# Redesigning an antibody against a gamma-glutamylcyclotransferase-like domain

The target is a gamma-glutamylcyclotransferase AIG2-like domain-containing protein from an Acidimicrobiaceae bacterium, possibly just one domain of it. The site combines helical segments with nearby loops and two strand tyrosines.

Target sequence: MEALAVYGTLAPGEKNHWVLSRIGGEWCTGTVRGYTFEITWGAAEGYEGFVADESGGLVQVAVLRSSQLANRWREIDDFEGAGYERRSVDVTLGSGAVVAAQIYVALTDS

The binder is an antibody Fv, with heavy and light variable domains numbered sequentially along each chain.

Starting design: VH: QVQLVQSGAEVKKPGSSVKVSCKASGGSLSKYYTSWVRQAPGQGLEWMGGIILSFEATNYAQKFQGRVTITADESSAYMELSSLRSEDTAVYYCATQKINKGHWYFEYWGQGTLVTVSS VL: DIQMTQSPSTLSASVGDRVTITCRASQNIGIYLAWYQQKPGKAPNLLIYKAKNLYTGVPSRFSGSGSGTEFTLTISSLQPDDLATYYCQQDYFWITFGQGTKVEVK

This is the structural model for those sequences.
């Protein structure tokens, strides 16, 4: 069972959620430590980025838990593009349970 | 660069269905968002829906939900519109773009297919 | 549904004029706006994406501006090749087009 955490347009009710419609699984909500910011460059301009930060505030995420994700990571990586990197984070669910999930972190220009 | 060539004009009776094809050359549609946009005579552009082949995912404008089916393979996209009425008379365009983080703007357009619905 | 309203519906201008077309969204759409040009009997052509970015091959006399609810397409010096109908299109949620602005010769 793998998990994807989303903080932007792929979340349920958001503009691009339909892209994930063929990936079966369970959606729930949770929080992850860090912060979001508006991206002002590249293909992702106008979208939110995320930076993981253990000392950060709580960022609301939607979480898809699905056995089908194991076969879909390449396609989701391609959709997110070169401006993002997929990383594992701990998500605190509404129940209080903590699950590991993949999240797309915006790459900052170094 | 993708080039899109559509099937020829069609004349249909009310109540029937039409299936318009859109053949891509110069690349595979697997990493493209391909949409259908129509234009009634003397009118503006109206988005109907689209497909991302690699996700097997479709989205449809609410107006056409239930009447339109969009499909694709790596070389072609198809739009089928059922229960045709006279107000469905229009030029139907396929339009596509390489997937770009969900910014949806149409880079490449087919030449259009006139569908005329009359008794 | 996000409604896109263009103004004017028809605009008469002379070659060399500065032409401004506006597009108003029924809600805040950020920068999720594109502009297209359509000549009679032809498919639309992409001019501007993400409100202000000029698409490859489009002459530099075209520019886009705006964010939120109000957007502008500007042609700094109208050329004969620019006589066409222009459409804005949002992609903030689903996809809708403005009703179009026809640019004619005075």
């Amino acid at each position: 069972m793998e998990a994807l955490a989303v903080y932007g347009t792929l979340a349920p009710g958001e503009k691009n959620h339909w892209v994930l419609s063929r990936i079966g699984g369970e959606w729930c909500t949770g929080t992850v430590r860090g912060y979001t910011f508006e991206i002002t460059w590249g293909a992702a301009e106008g979208y939110e980025g995320f930076v993981a930060d253990e000392s950060g505030g709580l960022v609301q995420v939607a979480v898809l838990r699905s056995s089908q994700l194991a076969n879909r990571w390449r396609e989701i990586d391609d959709f997110e593009g070169a401006g993002y990197e997929r990383r594992s984070v701990d998500v605190t669910l509404g129940s209080g349970a903590v699950v590991a999930a993949q999240i797309y972190v915006a790459l900052t220009d170094s | 660069q993708v080039q899109l060539v559509q099937s020829g004009a069609e004349v249909k009776k009310p109540g029937s269905s039409v299936k318009v094809s859109c053949k891509a050359s110069g690349g595979s549609l697997s990493k493209y968002y391909t949409s259908w946009v129509r234009q009634a005579p003397g009118q503006g552009l109206e988005w109907m829906g689209g497909i991302i082949l690699s996700f097997e995912a479709t989205n449809y404008a609410q107006k056409f939900q239930g009447r339109v089916t969009i499909t694709a393979d790596e070389s072609s996209a198809y739009m089928e519109l059922s229960s045709l009425r006279s107000e469905d008379t229009a030029v139907y365009y396929c339009a596509t773009q390489k997937i770009n983080k969900g910014h949806w703007y149409f880079e490449y357009w087919g030449q259009g297919t006139l569908v005329t619905v009359s008794s | 549904d996000i409604q896109m309203t263009q103004s004017p519906s028809t605009l008469s201008a002379s070659v060399g004029d500065r032409v401004t077309i506006t597009c108003r969204a029924s809600q805040n759409i950020g920068i999720y706006l594109a502009w297209y040009q359509q000549k009679p009997g032809k498919a639309p052509n992409l001019l501007i994406y993400k409100a202000k970015n000029l698409y490859t091959g489009v002459p530099s006399r075209f520019s886009g501006s705006g964010s939120g609810t109000e957007f502008t397409l500007t042609i700094s010096s109208l050329q004969p090749d620019d006589l066409a109908t222009y459409y804005c299109q949002q992609d903030y949620f689903w996809i809708t087009f403005g009703q179009g602005t026809k640019v004619e010769v005075k």

All structures and outcomes here come from computation, not experiment. Each design is built on and compared with the reference, the best design so far.

## Heavy isoleucine 52 to proline, heavy phenylalanine 55 to alanine, light tyrosine 32 to alanine

Q: Do these changes compromise predicted binding?

A: Yes, severely. In the reference, heavy Ile52 and Phe55 together cover the target's Trp18, Val19, Glu75, Ile76 and Phe79, while light Tyr32 touches target Gly46 and Tyr47. The variant has no reliable docked structure. Removing so much nonpolar surface is a plausible cause, but no single change can be blamed.

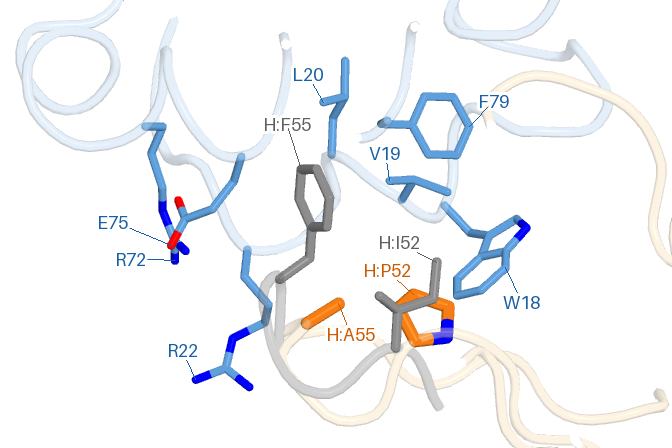
Heavy positions 52 (proline) and 55 (alanine) are overlaid on the earlier pose near target Trp18, Val19 and Phe79, with old side chains gray, new ones orange and the target blue. Dashes in these pictures mark polar contacts in a single prediction; the text counts only contacts that most of the models share.

## Light tyrosine 92 to histidine

Q: Is this variant predicted to bind more strongly or weakly than the reference?

A: Neither; it is about on par, and the reference stays. Both rings only graze target Lys15, so this CDR-L3 side chain probably contributes little.

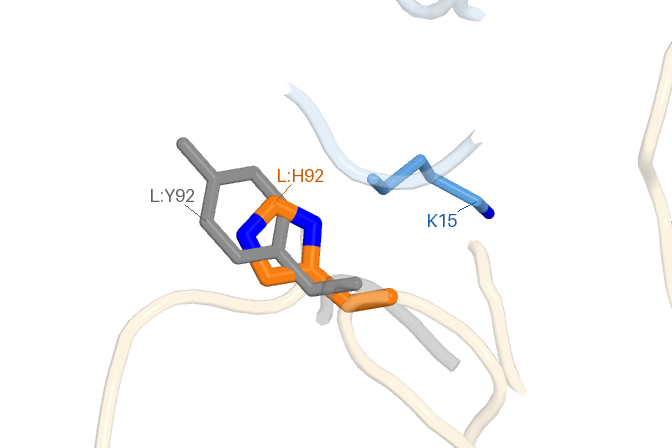
Light tyrosine 92 to histidine, beside target Lys15.

## Heavy phenylalanine 55 to tryptophan, heavy histidine 103 to leucine

Q: Does this pair improve the binder?

A: It appears not; predicted binding is far worse, and the complex cannot be modelled with confidence. Tryptophan may crowd the space that heavy Phe55 fills. Leucine lacks the polar side chain of heavy His103, which hydrogen-bonds to the backbone of target Ala43 and Glu45. Either could matter.

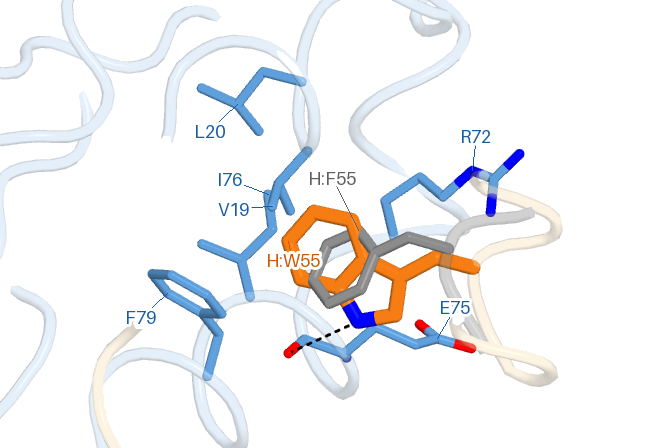
Heavy phenylalanine 55 to tryptophan, among target Val19, Glu75, Ile76 and Phe79.

## Heavy tyrosine 33 to phenylalanine

Q: What does this change do to predicted affinity?

A: Nothing meaningful, so it is not kept. Either ring in CDR-H1 rests against target Trp18, suggesting that the hydroxyl is dispensable.

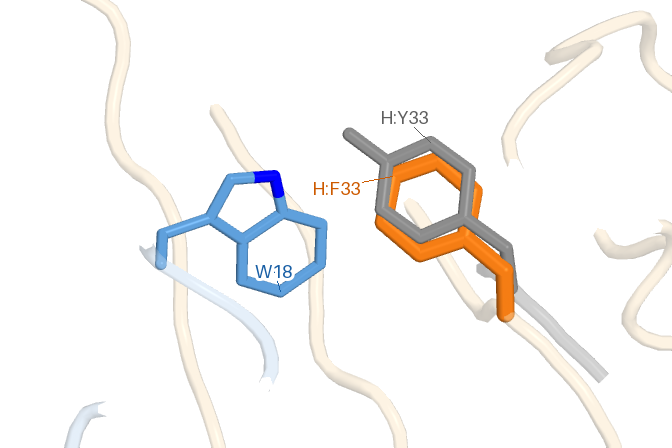
Heavy tyrosine 33 to phenylalanine, beside target Trp18.

## Heavy isoleucine 99 to valine, light tyrosine 92 to histidine, light phenylalanine 93 to tryptophan

Q: In the model, does this trio tighten or loosen the complex?

A: It tightens it, and all three changes enter the reference. Light Trp93 keeps phenylalanine's contact with target Lys15 and also reaches Glu14, while neighboring light Trp94 gains contact with target Trp18. Heavy Val99 still meets target Phe79, and light His92 remains peripheral. The broader ring at 93 is a plausible contributor, though it is not tested alone.

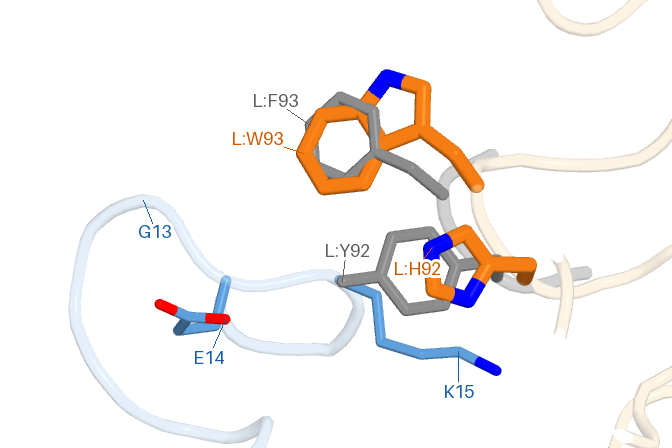
Light phenylalanine 93 to tryptophan and tyrosine 92 to histidine, near target Gly13, Glu14 and Lys15.

## Heavy phenylalanine 55 to tryptophan, light tryptophan 93 to glutamate

Q: Do these changes compromise predicted binding?

A: Yes, heavily, and no trustworthy pose emerges. Glutamate removes the ring lying against target Glu14 and Lys15 and may put a negative charge near Glu14. Heavy Trp55 again has to fit where phenylalanine sat. The two effects cannot be separated.

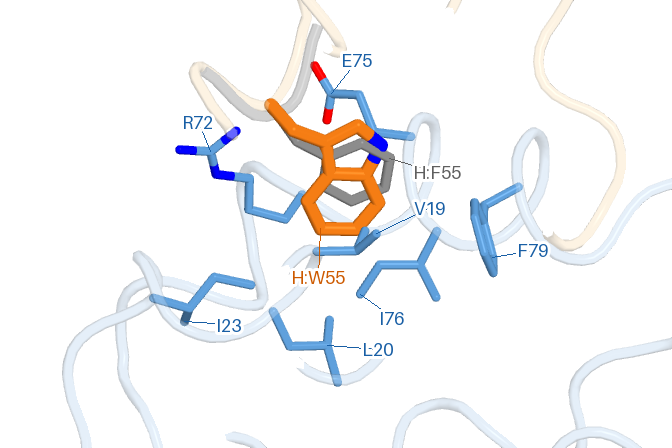
Heavy phenylalanine 55 to tryptophan, near target Val19, Leu20, Ile76 and Phe79.

## Heavy phenylalanine 55 to leucine, heavy asparagine 59 to lysine, heavy glycine 102 to alanine

Q: Is this variant predicted to be stronger or weaker than the reference?

A: Weaker, so it is set aside. Heavy Leu55 touches only target Glu75, losing Val19, Ile76 and Phe79. Heavy Lys59 preserves the contact with target Trp18, although light Trp94 loses its own, and heavy Ala102 adds packing against target Tyr47. An underfilled hydrophobic patch at heavy 55 seems the likeliest cost.

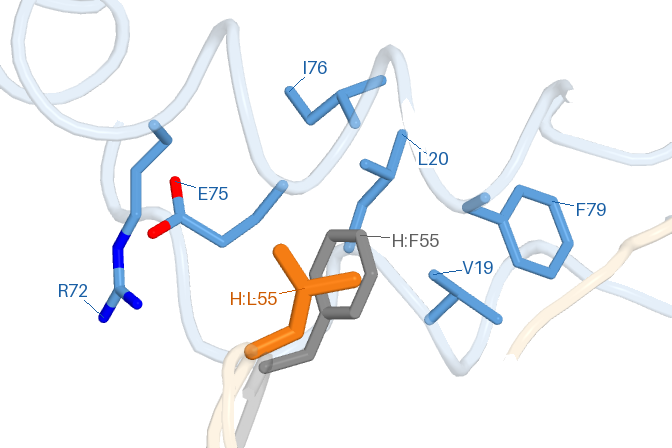
Heavy phenylalanine 55 to leucine, among target Val19, Glu75, Ile76 and Phe79.

## Light tyrosine 32 to glutamate

Q: Does this change improve the binder?

A: It appears so; predicted binding strengthens, making this the new reference. The CDR-L1 tyrosine packs against target Tyr47 and hydrogen-bonds to the Gly46 backbone. Glutamate instead forms a salt bridge with target Lys15 and a hydrogen bond with Tyr47. Nearby, heavy Gly102 gains a backbone hydrogen bond to target Asn16, and heavy Lys101 loses one to Tyr47. A carboxylate probably suits this spot because it can serve both the lysine and the tyrosine.

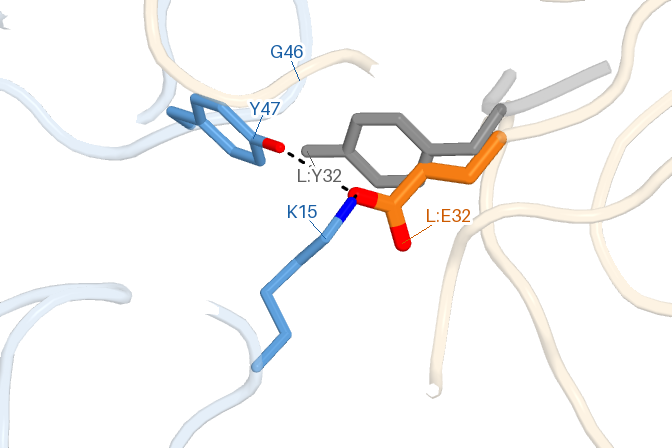
Light tyrosine 32 to glutamate, near target Lys15, Gly46 and Tyr47.

## Heavy asparagine 59 to phenylalanine, light lysine 52 to tyrosine

Q: What does this pair do to predicted affinity?

A: It lowers it sharply, leaving the binding geometry uncertain. Tyrosine cannot replace the salt bridge from light Lys52 to target Glu45, and a rigid ring at heavy 59 may crowd target Trp18. Which matters more is unresolved.

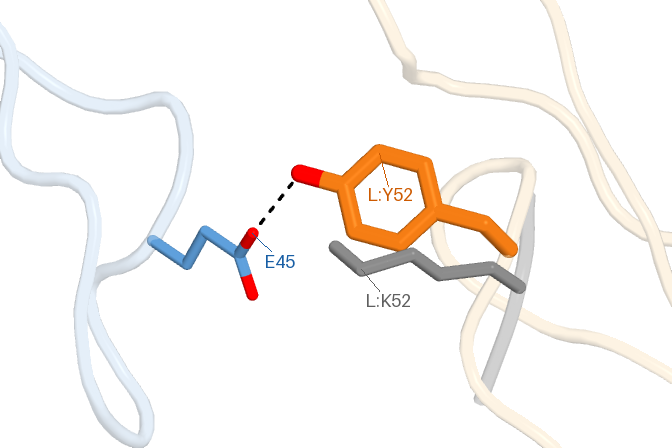
Light lysine 52 to tyrosine, beside target Glu45.

## Heavy threonine 58 to leucine, heavy glycine 102 to valine

Q: In the model, do these changes tighten or loosen the complex?

A: They loosen it greatly. Heavy Leu58 stays at the fringe. Heavy Val102, in CDR-H3, packs against target Ala43, Ala44 and Tyr47 but loses glycine's backbone hydrogen bonds to Lys15 and Asn16. Heavy His103 also loses its bond to target Glu45. A branched, nonpolar side chain may disturb this polar network without offering new hydrogen bonds.

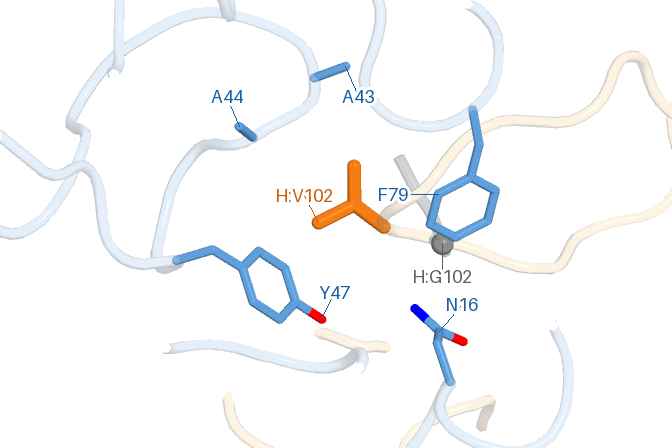
Heavy glycine 102 to valine, near target Asn16, Ala43, Ala44 and Tyr47.

## Heavy tryptophan 104 to tyrosine

Q: Does this change compromise predicted binding?

A: No, it stays about the same, as does the reference. Tyrosine keeps the hydrogen bond to target Asn16 and the packing on Trp18, while trading Phe79 for Lys15. Either polar aromatic seems adequate.

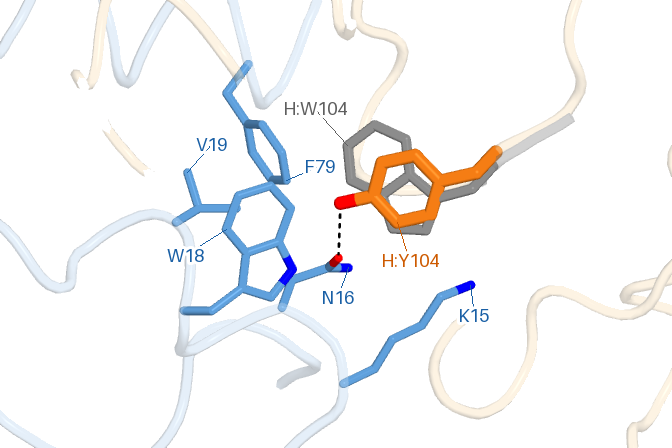
Heavy tryptophan 104 to tyrosine, near target Lys15, Asn16, Trp18 and Phe79.

## Heavy isoleucine 52 to methionine

Q: Is this variant predicted to be stronger or weaker than the reference?

A: Much weaker. Methionine keeps target Trp18 but loses Val19. Heavy Phe55 also loses target Ile76 and Phe79, and the salt bridge from heavy Lys31 to target Asp78 disappears. Isoleucine's compact, branched shape may help seat CDR-H2 against the helices.

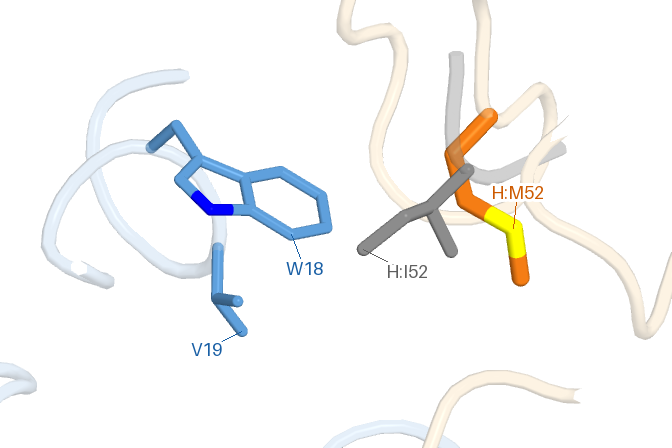
Heavy isoleucine 52 to methionine, beside target Trp18 and Val19.

## Heavy valine 99 to isoleucine, heavy glycine 102 to lysine

Q: Does this pair improve the binder?

A: It appears so; predicted binding rises, and both changes join the reference. Heavy Lys102 packs along target Ala43, Ala44 and Tyr47, forms a salt bridge with Glu80, and hydrogen-bonds to the backbone of Phe79 and Glu80. Glycine's bonds to target Lys15 and Asn16 go, as do several heavy Lys101 contacts. The restored heavy Ile99 touches target Asp78 as well as Phe79.

Unlike valine at 102, lysine offers a charged tip to repay the lost bonds. That may explain the gain, though heavy Ile99 could share the credit.

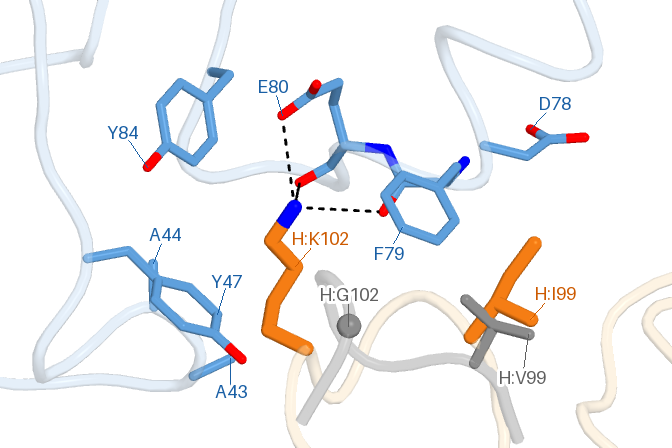
Heavy glycine 102 to lysine and valine 99 to isoleucine, near target Tyr47, Asp78, Phe79 and Glu80.

## Heavy serine 54 to tyrosine, heavy isoleucine 99 to tyrosine, heavy lysine 102 to arginine

Q: What does this trio do to predicted affinity?

A: It lowers it substantially. Heavy Arg102 retains the salt bridge to target Glu80 and reaches Tyr84, but loses Ala43, Ala44 and the backbone bonds to Phe79 and Glu80. Both tyrosines preserve their predecessors' contacts, with heavy Tyr54 adding target Glu75. Charge alone may be insufficient at 102, although the two added rings could also be responsible.

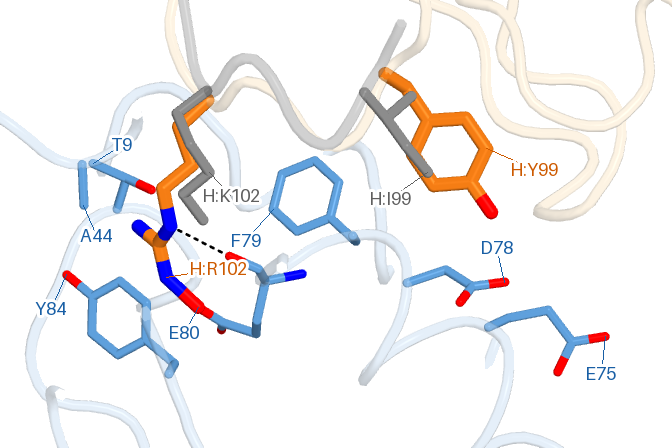
Heavy lysine 102 to arginine and isoleucine 99 to tyrosine, near target Asp78, Phe79, Glu80 and Tyr84.

## Heavy phenylalanine 55 to isoleucine, light isoleucine 31 to leucine

Q: In the model, do these changes tighten or loosen the complex?

A: They loosen it markedly. Heavy Ile55 keeps target Val19 and Glu75 and takes over heavy Ser54's backbone bond to Arg72, but misses Ile76 and Phe79. Light Leu31 now only brushes target Glu45. As with leucine at heavy 55, an aliphatic side chain seems to lack the ring's reach.

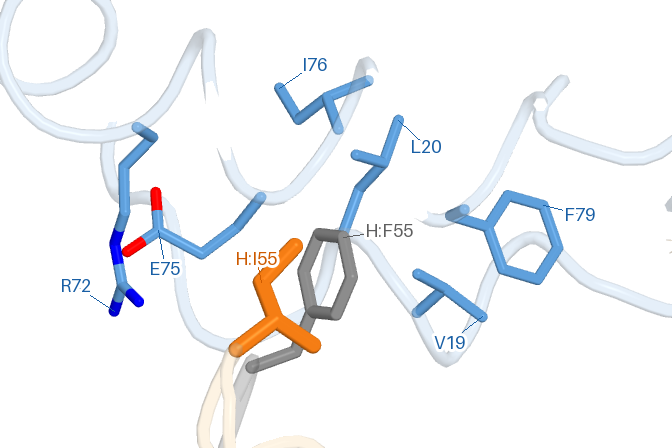
Heavy phenylalanine 55 to isoleucine, near target Val19, Arg72, Ile76 and Phe79.

## Heavy alanine 57 to isoleucine

Q: Does this change compromise predicted binding?

A: Yes, badly. Alanine nestles against target Trp18 and Val19, whereas isoleucine touches Trp18 and Arg22. Hydrogen bonds from heavy Ser54 to target Arg72 and from heavy Lys102 to target Phe79 also vanish. The extra bulk probably shifts the antibody on the site.

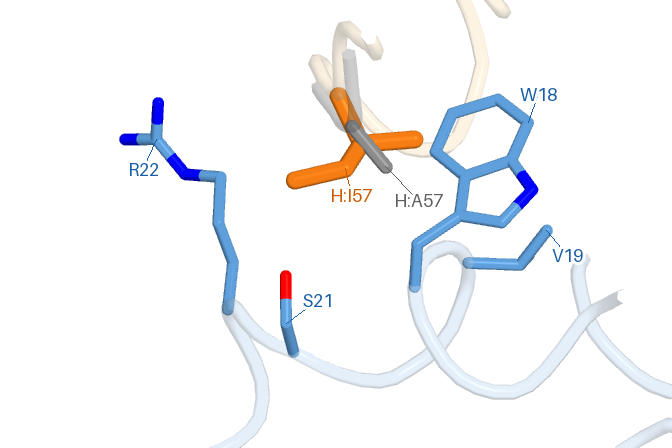
Heavy alanine 57 to isoleucine, near target Trp18, Val19 and Arg22.

## Heavy threonine 58 to aspartate, heavy asparagine 59 to glutamate, heavy isoleucine 99 to asparagine

Q: Is this variant predicted to be stronger or weaker than the reference?

A: Far weaker. Heavy Asn99 loses target Asp78 and scarcely reaches Phe79, and heavy Lys102 loses its bond to that phenylalanine's backbone. Heavy Asp58 remains marginal, and heavy Glu59 still meets target Trp18. Putting polar groups against these aromatic surfaces may be costly, but no change is isolated.

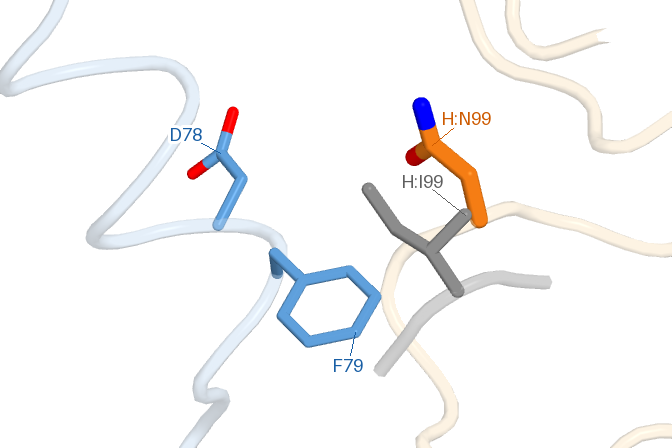
Heavy isoleucine 99 to asparagine, beside target Asp78 and Phe79.

## The final design

The best design is the reference that gained heavy Lys102. It has a confidently modelled interface and is predicted to bind far better than the start. It carries heavy glycine 102 to lysine, light tyrosine 32 to glutamate, light tyrosine 92 to histidine and light phenylalanine 93 to tryptophan. Heavy 99 is back to isoleucine.

Final sequence: VH: QVQLVQSGAEVKKPGSSVKVSCKASGGSLSKYYTSWVRQAPGQGLEWMGGIILSFEATNYAQKFQGRVTITADESSAYMELSSLRSEDTAVYYCATQKINKKHWYFEYWGQGTLVTVSS VL: DIQMTQSPSTLSASVGDRVTITCRASQNIGIELAWYQQKPGKAPNLLIYKAKNLYTGVPSRFSGSGSGTEFTLTISSLQPDDLATYYCQQDHWWITFGQGTKVEVK

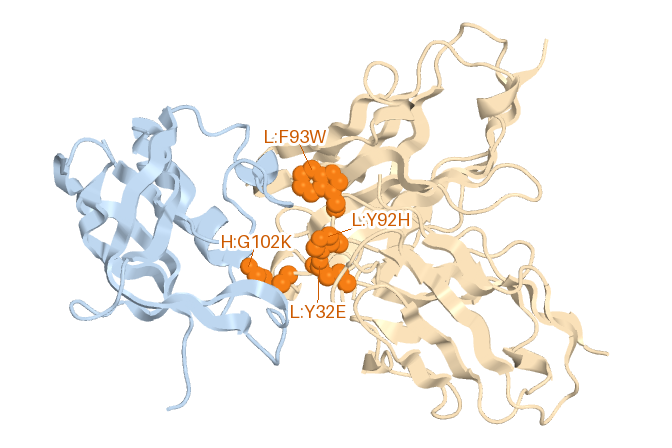
The whole final complex, with the target pale blue, the binder pale orange and side chains that differ from the start as orange spheres.

## What this target wants

The predictions favor a closely fitted nonpolar surface over target Trp18, Val19, Ile76 and Phe79: branched isoleucine at heavy 52, small alanine at 57, phenylalanine at 55, and isoleucine or valine at 99. Every design replacing heavy Phe55 fares worse, though always alongside other changes.

Around that patch, they favor complementary charges: light Glu32 and Asp91 for target Lys15, heavy Lys102 for target Glu80, and heavy Lys31 for target Asp78. Heavy His103 supplies hydrogen bonds to the target loop holding Ala43 and Glu45, and light Trp93 covers target Glu14 and Lys15. Conservative ring swaps are tolerated at heavy 33, heavy 104 and light 92.

The clearest things to avoid are methionine at heavy 52 and a bulky residue such as isoleucine at heavy 57. Less certainly, the models also disfavor valine or arginine at heavy 102 and asparagine at heavy 99.